Designing a nanobody against a CRM domain-containing protein

The target is a CRM domain-containing protein, with this sequence: MLTGKQKRFLRAEAHHLTPIFQVGKGGVNENMITQIKEALEVRELIKVAILQNNNDDKHQVAEDLAAGAGAELVQLIGHTVVLYKESRENKTIKLP

The starting binder is a nanobody of 122 residues: QVQLVESGGGLVQAGGSLRLSCAASGSSISRYIMGWYRQAPGKQRELVAVIFGKGGTYYADSVEGRSTISSDNAKNTVYLQLSSLKPEDTAVYYCNAQRLKYSRRGSEDDYWGQGTQVTVSS

Modelled complex:
Amino acid sequence: MLTGKQKRFLRAEAHHLTPIFQVGKGGVNENMITQIKEALEVRELIKVAILQNNNDDKHQVAEDLAAGAGAELVQLIGHTVVLYKESRENKTIKLP
Amino acid sequence: QVQLVESGGGLVQAGGSLRLSCAASGSSISRYIMGWYRQAPGKQRELVAVIFGKGGTYYADSVEGRSTISSDNAKNTVYLQLSSLKPEDTAVYYCNAQRLKYSRRGSEDDYWGQGTQVTVSS
Repeated sequence: MLTGKQKRFLRAEAHHLTPIFQVGKGGVNENMITQIKEALEVRELIKVAILQNNNDDKHQVAEDLAAGAGAELVQLIGHTVVLYKESRENKTIKLP
Repeated sequence: QVQLVESGGGLVQAGGSLRLSCAASGSSISRYIMGWYRQAPGKQRELVAVIFGKGGTYYADSVEGRSTISSDNAKNTVYLQLSSLKPEDTAVYYCNAQRLKYSRRGSEDDYWGQGTQVTVSS
């Protein structure tokens, strides 16, 4: 579980990231979660976009992404979700 | 520190295919999450496909099943194969590189090419 200081640090680090996943009309699905898990193992901190054609509650989408991937929900702002998960084999981010 | 040059765009009839290339220089593509994004007139830039790490990929719903992203580390080049093209695929396609491993925040995190135009006629 991340502390408030750690979340603020991660939000700052994520500010410039470009989304590498997006949630559209189909919502959150198993294939997307599998790919997110693989991405987090490689790069611990990622950004996911929620498209305008998605009809789900954005907060529920963010929670589903985090829970499915076993990741920390760092931020939901506007239509953007930031996820963090410490890599087992590629740890690079040093949390405060 | 990395430069990206896209090529392979052009005019194609609906139902046709194109292979876009993104040649990288200055650093190895193996150090980056490589991706293709596109921007149609009057619209925001959107994700098309990304390739990360050990062959992990993600495709936008709009192109899934008719696109393939791949990489050739020896040529330091990333490809996007598009098939069954539709007029809605008309856009400028951009290559993007994001550092795979976090090392330091700042100047090496995100690079963009100049783009290559794809126009699909009906």

The site spans the target's helical residues Glu13, Gln35, Glu38, Ala39 and Val42, a loop from His16 to Ile20, the strand residues Phe21 and Gln22, and Arg43 in another loop. The nanobody meets it with its framework and its three variable loops, CDR1, CDR2 and CDR3.

All structures and binding effects here are computed, and none is measured. Numbering runs sequentially along each chain, without an antibody scheme. Each round mutates the current lead, the best binder so far.

Round 1 puts valine in place of Phe52, glutamate in place of Tyr58 and lysine in place of Gln98. The two CDR2 rings share target Phe21, while Gln98 in CDR3 hydrogen-bonds to target Thr18 and Arg43. The variant is predicted to be a far weaker binder than the starting design. No reliable pose emerges, so lost aromatic packing is only a possible cause.

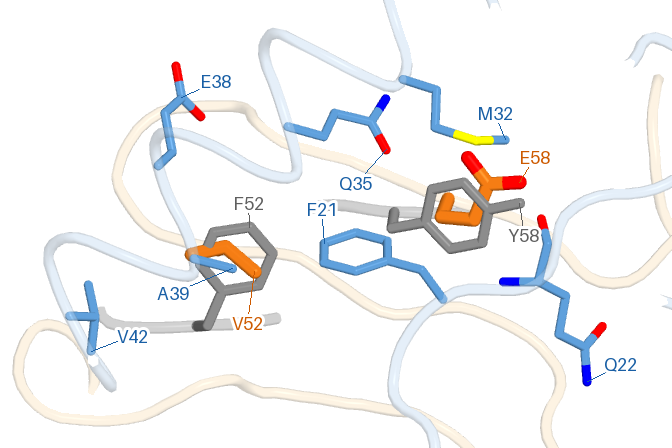
Valine in place of Phe52 and glutamate in place of Tyr58 near target Phe21 and Gln22, with old side chains gray, new ones orange and target residues blue. In every panel, a dashed line is a polar contact in that particular model; the text goes by what most predictions agree on, which may be fewer bonds.

Round 2 tries serine in place of Phe52, which lies against target Phe21, Gln35, Glu38 and Ala39, and asparagine in place of Asp110, which hydrogen-bonds to target Thr18. Carrying both, the binder is expected to attach much less firmly. Its placement is uncertain, but serine is probably too small to replace the ring.

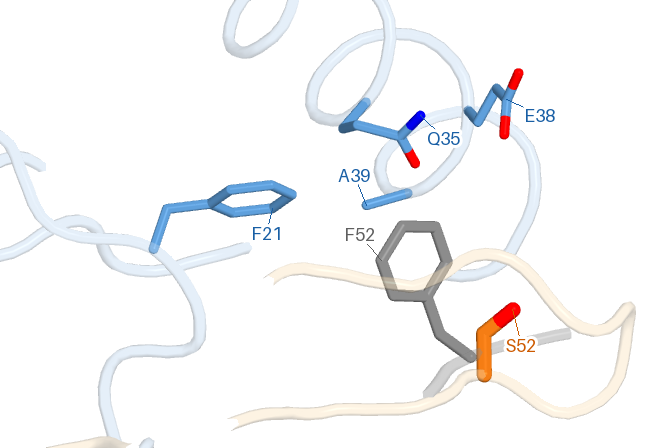
Serine in place of Phe52, overlaid on the earlier pose beside target Phe21, Gln35, Glu38 and Ala39.

Round 3 introduces isoleucine in place of Val50, a CDR2 contact for target Ile20, and glutamate in place of Arg105, which forms a salt bridge from CDR3 to target Glu13. Together they severely impair predicted binding. There is no dependable pose, though crowding and repulsion between like charges are both plausible.

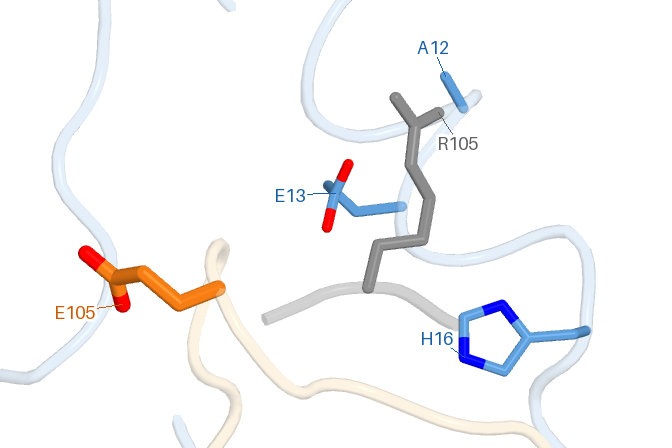
Glutamate in place of Arg105, overlaid on the earlier pose near target Glu13 and His16.

Round 4 puts lysine in place of Val50, isoleucine in place of Arg99 and glutamine in place of Leu100. The old residues meet target Ile20, Arg43 and Val42, respectively. Against the current lead, the modelled hold is far looser. The geometry is unresolved, but putting polar groups at two hydrophobic contacts is likely costly.

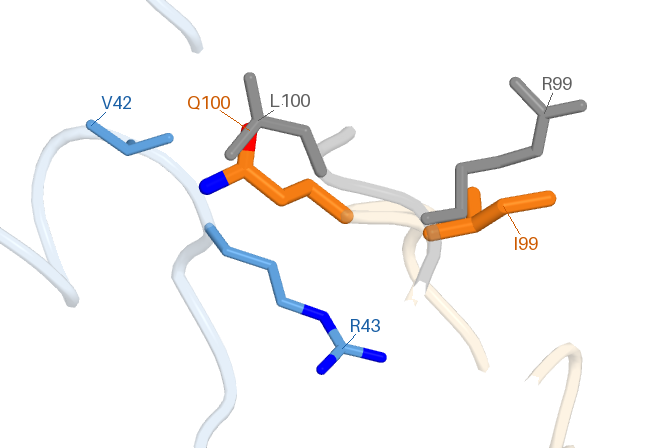
Glutamine in place of Leu100 and isoleucine in place of Arg99, overlaid on the earlier pose by target Val42 and Arg43.

Round 5 tests asparagine in place of Tyr58, alanine in place of Arg99 and valine in place of Leu100. The tyrosine contacts target Phe21 and Gln22, the arginine's backbone bonds to target Arg43, and the leucine rests on target Val42. Predicted binding improves, and all three mutations enter the current lead.

The new asparagine hydrogen-bonds to the backbone of target Ile20 and stays against Phe21. Valine keeps the leucine's contact, while alanine only grazes target Arg43. Removing a positive charge near that arginine may help, but no mutation can be credited alone.

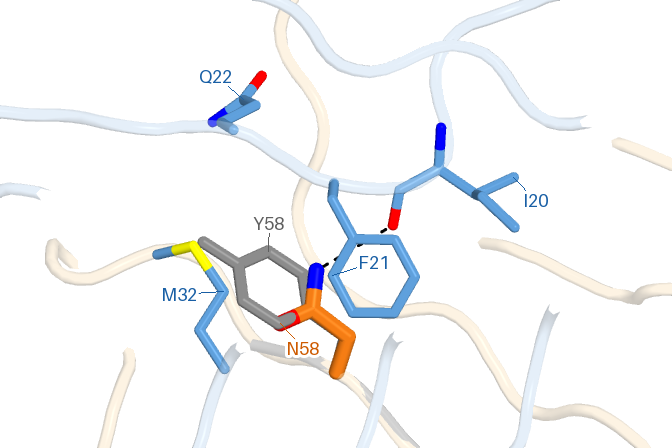
Asparagine in place of Tyr58, with target Ile20, Phe21 and Gln22.

Round 6 puts leucine in place of both Ile33 and Phe52. The CDR1 isoleucine touches target Ile20 and Arg43, and the ring spans target Phe21 and the neighbouring helix. This variant is a weaker predicted binder than the current lead. Leu33 loses target Ile20, and Leu52 loses target Glu38 and Ala39, suggesting that shape matters as well as hydrophobicity.

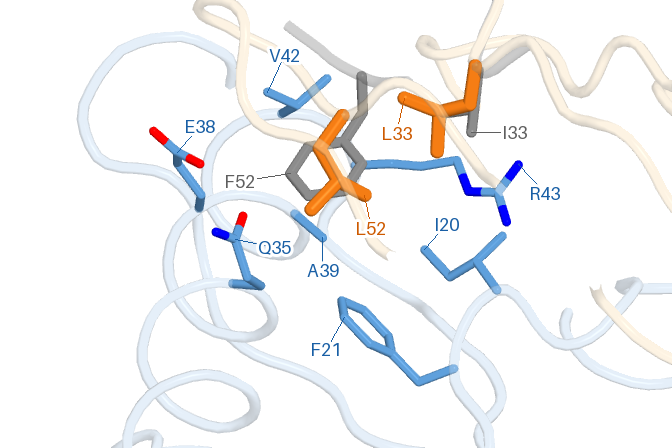
Leucine in place of Phe52 and Ile33, with target Ile20, Phe21, Gln35 and Arg43.

Round 7 brings isoleucine in place of Gly56, in CDR2, and threonine in place of Arg105. The glycine brushes target Gln35 and Glu38, and the arginine now only skims target Glu13. The binder is expected to attach less firmly. Isoleucine reaches target Glu38, and threonine makes no lasting contact. Binder Phe52 trades target Phe21, Gln35 and Glu38 for Val42, so its branched neighbour may be displacing it.

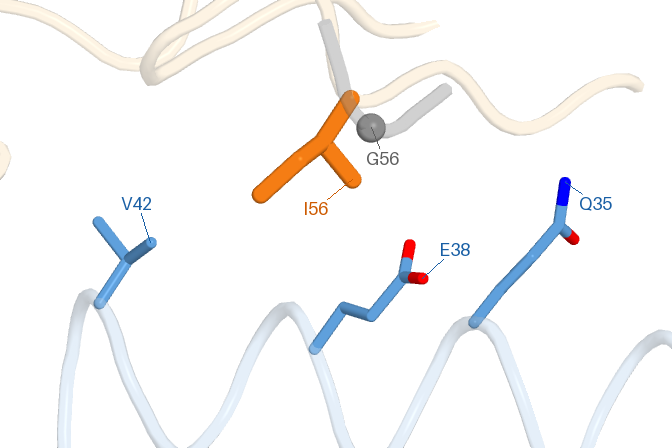
Isoleucine in place of Gly56, with target Gln35, Glu38 and Val42.

Round 8 uses asparagine in place of Phe52, the ring against target Phe21 and the helix, and threonine in place of Lys101, which touches target Thr92. The pair greatly impairs computed binding. No trustworthy pose results, and the missing ring is again a reasonable suspect.

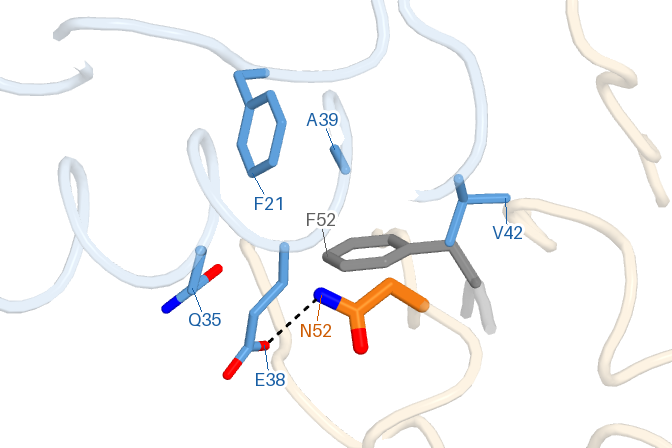
Asparagine in place of Phe52, with target Phe21, Gln35 and Glu38.

Round 9 puts glycine in place of Ile33, which contacts target Ile20 and Arg43, and aspartate in place of Tyr102, a CDR3 residue that bonds to target Glu13 and touches Ile93. The predicted hold is much looser. Glycine scarcely reaches target Arg43, aspartate finds no stable partner, and contacts elsewhere with target Thr18, Gln35 and Val42 are lost. Reduced packing and an acid near target Glu13 could both contribute.

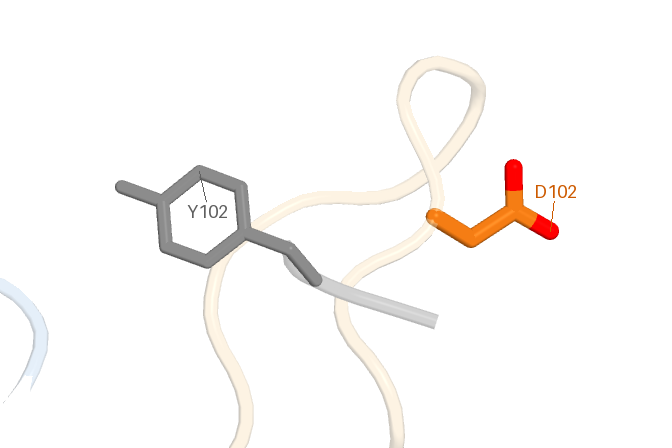
Aspartate in place of Tyr102, with the old binder overlaid on the new pose and no target residue near enough to draw.

Round 10 tries tyrosine in place of Phe52 and lysine in place of Gly56. Both old residues face target Gln35 and Glu38, the ring closely and the glycine marginally. Modelled binding improves, and this pair joins the current lead.

Tyrosine preserves the ring's packing and adds a hydrogen bond to target Glu38, while lysine forms a salt bridge with the same residue. A hydroxyl donor and a positive charge both suit a carboxylate, which probably explains their joint benefit.

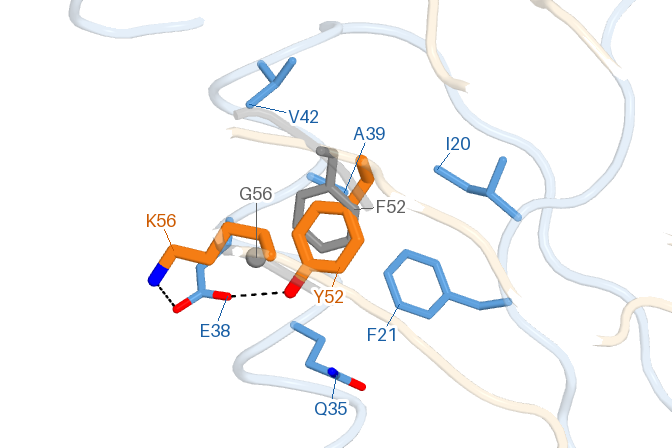
Tyrosine in place of Phe52 and lysine in place of Gly56, with target Phe21, Gln35, Glu38 and Ala39.

Round 11 introduces phenylalanine in place of Val100, which sits on target Val42, and threonine in place of Asp109, a CDR3 residue now without a steady partner. The result is a weaker predicted binder. Phenylalanine still meets target Val42 and threonine grazes target Leu17, but framework Leu47 loses target Phe21. The larger side chain may shift how the nanobody sits.

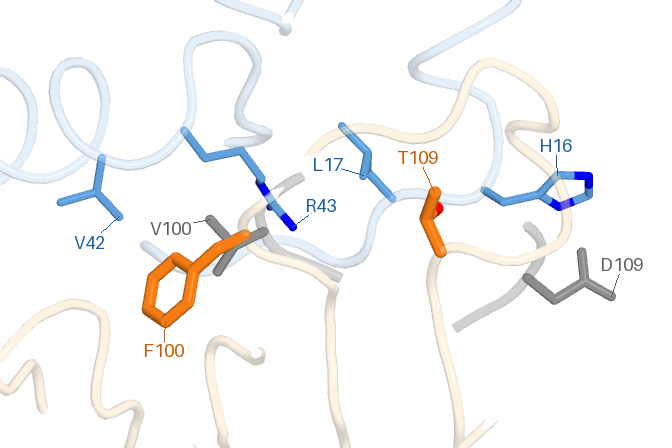
Phenylalanine in place of Val100 and threonine in place of Asp109, with target His16, Leu17, Val42 and Arg43.

Round 12 puts glutamate in place of both Tyr52, which bonds to target Glu38, and the unengaged Asp109. The binder is predicted to attach far less firmly. Neither glutamate holds a contact, and hydrogen bonds to target Gln35 and Arg43 disappear. Replacing a ring with an acid beside target Glu38 likely combines lost packing with repulsion.

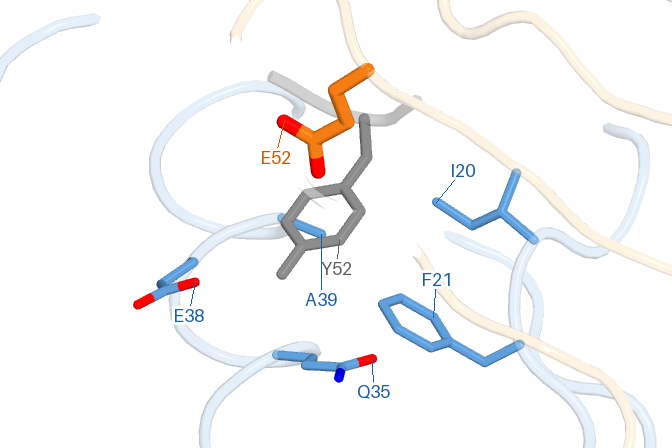
Glutamate in place of Tyr52, with target Phe21, Gln35 and Glu38.

Round 13 tests glutamine in place of Val100, next to target Val42, and asparagine in place of the unpartnered Asp109. These mutations sharply impair modelled binding. Glutamine retains the valine's contact, but binder Tyr52 loses its bond to target Glu38 and swaps packing against Gln35 for a bond to its backbone. A polar side chain on a hydrophobic spot may unsettle the neighbouring interface.

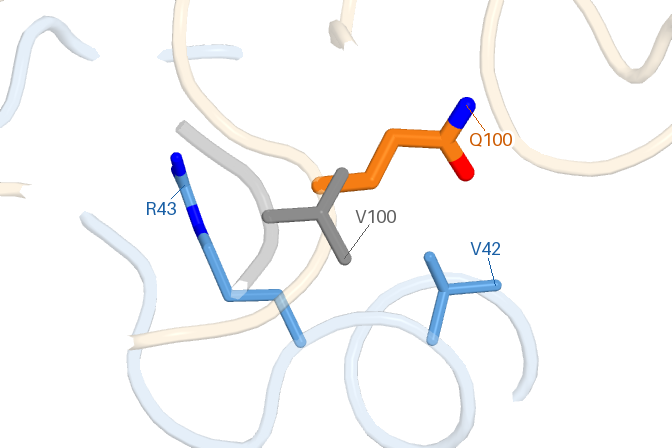
Glutamine in place of Val100, with target Val42 and Arg43.

Round 14 has lysine in place of Tyr52 and asparagine in place of Asp110, residues that hydrogen-bond to target Glu38 and Thr18, respectively. The computed hold is far looser than the current lead's. No convincing pose is found, so contacts cannot show which mutation is responsible.

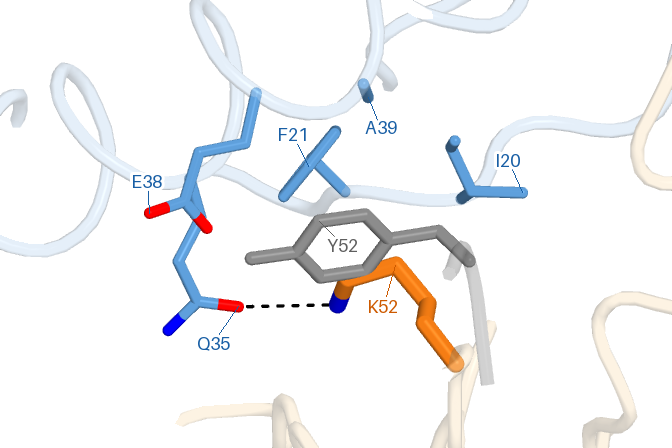
Lysine in place of Tyr52, with target Phe21, Gln35 and Glu38.

Round 15 puts proline in place of Ile33, which lies against target Ile20 and Arg43, and serine in place of Asp110, the partner of target Thr18. Predicted binding deteriorates greatly, leaving the pose uncertain. Proline may distort CDR1, and serine may be a poor substitute for the carboxylate.

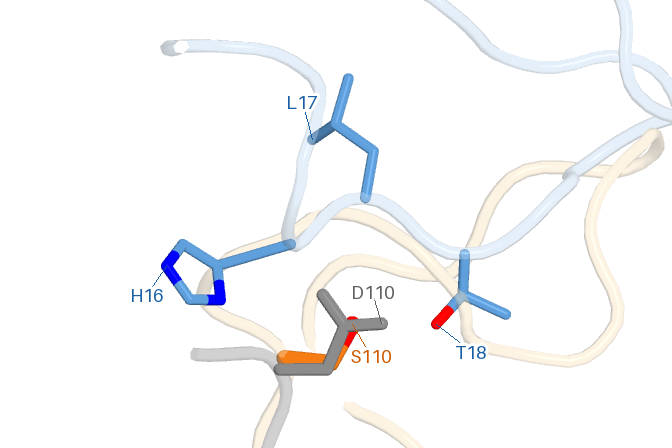
Serine in place of Asp110, overlaid on the earlier pose near target His16, Leu17 and Thr18.

Round 16 tries glycine in place of Asn96, which lightly touches target Thr18, and threonine in place of Ser107, which rests on target His16. This CDR3 variant is predicted to be a weaker binder. Glycine makes no steady contact, threonine bonds to target Glu13, and binder Gln98 shifts its packing from target Thr18 to Leu17. The rearrangement may cost more than the new bond returns.

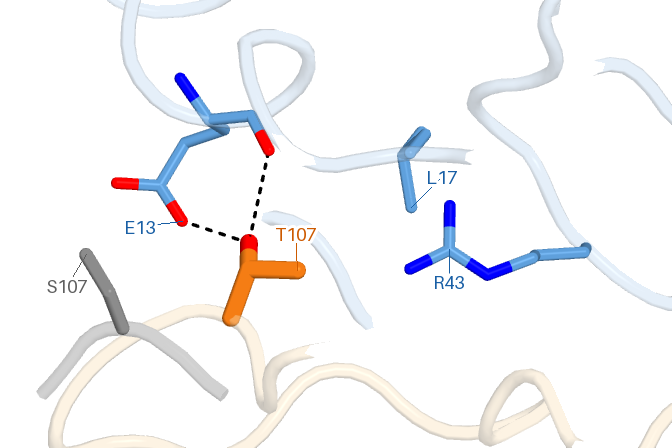
Threonine in place of Ser107, with the old binder overlaid on the new pose near target Glu13, Leu17 and Arg43.

Round 17 brings tyrosine in place of Asn58 and leucine in place of Tyr102. The asparagine contacts target Ile20 and Phe21, while the outgoing tyrosine meets target Phe9, Glu13 and Ile93. Carrying both mutations, the binder is expected to attach more firmly, and it becomes the current lead.

The restored Tyr58 regains its bond to the backbone of target Gln22. Leu102 settles against target Leu17, Arg43 and Leu45, where two leucines and the arginine's hydrocarbon stem plausibly suit an aliphatic side chain. The reversal also shows that a mutation carried forward in a group need not be essential.

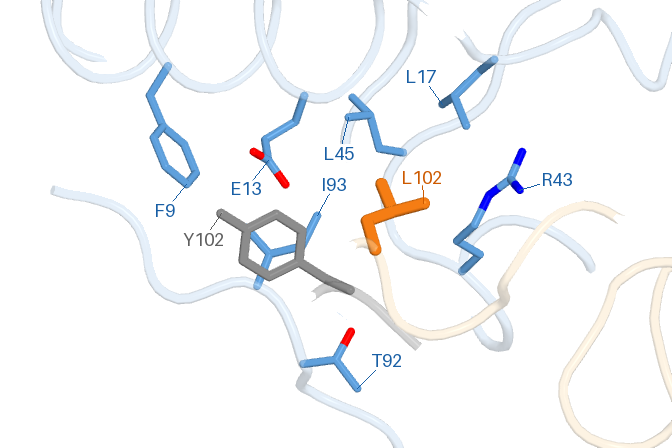
Leucine in place of Tyr102, with target Glu13, Leu17, Arg43, Leu45 and Ile93.

Round 18 puts phenylalanine in place of Tyr52, tyrosine in place of Asn96 and leucine in place of Arg104. The first bonds to target Glu38, and the others just brush target Thr18 and Glu13, respectively. The combination strongly impairs predicted binding. Phenylalanine keeps the packing without the bond, Tyr96 bonds to target Thr18, and Leu104 has no lasting contact. Binder Gln98 loses its packing on target Thr18 and its bond to Arg43, perhaps crowded by the new tyrosine.

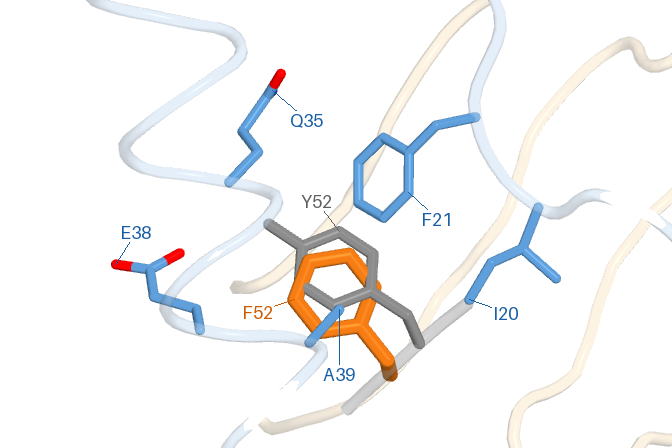
Phenylalanine in place of Tyr52, with target Phe21, Gln35, Glu38 and Ala39.

The best design is the one from round 17, predicted to bind far better than the start. It carries Tyr52, Lys56, Ala99, Val100 and Leu102, and its sequence is: QVQLVESGGGLVQAGGSLRLSCAASGSSISRYIMGWYRQAPGKQRELVAVIYGKGKTYYADSVEGRSTISSDNAKNTVYLQLSSLKPEDTAVYYCNAQAVKLSRRGSEDDYWGQGTQVTVSS

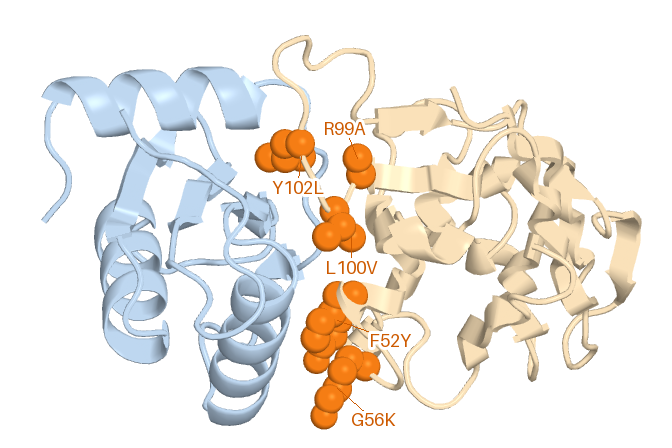
The final complex, with the target pale blue, the binder pale orange and side chains that differ from the start as orange spheres.

Against this target, the predictions favor an aromatic ring at binder position 52, ideally tyrosine paired with Lys56 so that both engage target Glu38. They also favor modest aliphatic side chains in CDR3, with Val100 on target Val42 and Leu102 against target Leu17, Arg43 and Leu45. Binder position 58 accepts tyrosine or asparagine, and alanine suffices at 99, whose backbone bonds to target Arg43 in the final model.

The modelled interface also rests on binder Ile33, Leu47 and Val50 around target Ile20, and on binder Tyr37, Gln98, Asp110 and Trp112 around target Thr18. The predictions argue for keeping these, and for avoiding non-aromatic residues at 52, polar or bulky ones at 100, and acids facing target Glu13 or Glu38. Because every round combines mutations, each of these preferences remains an inference.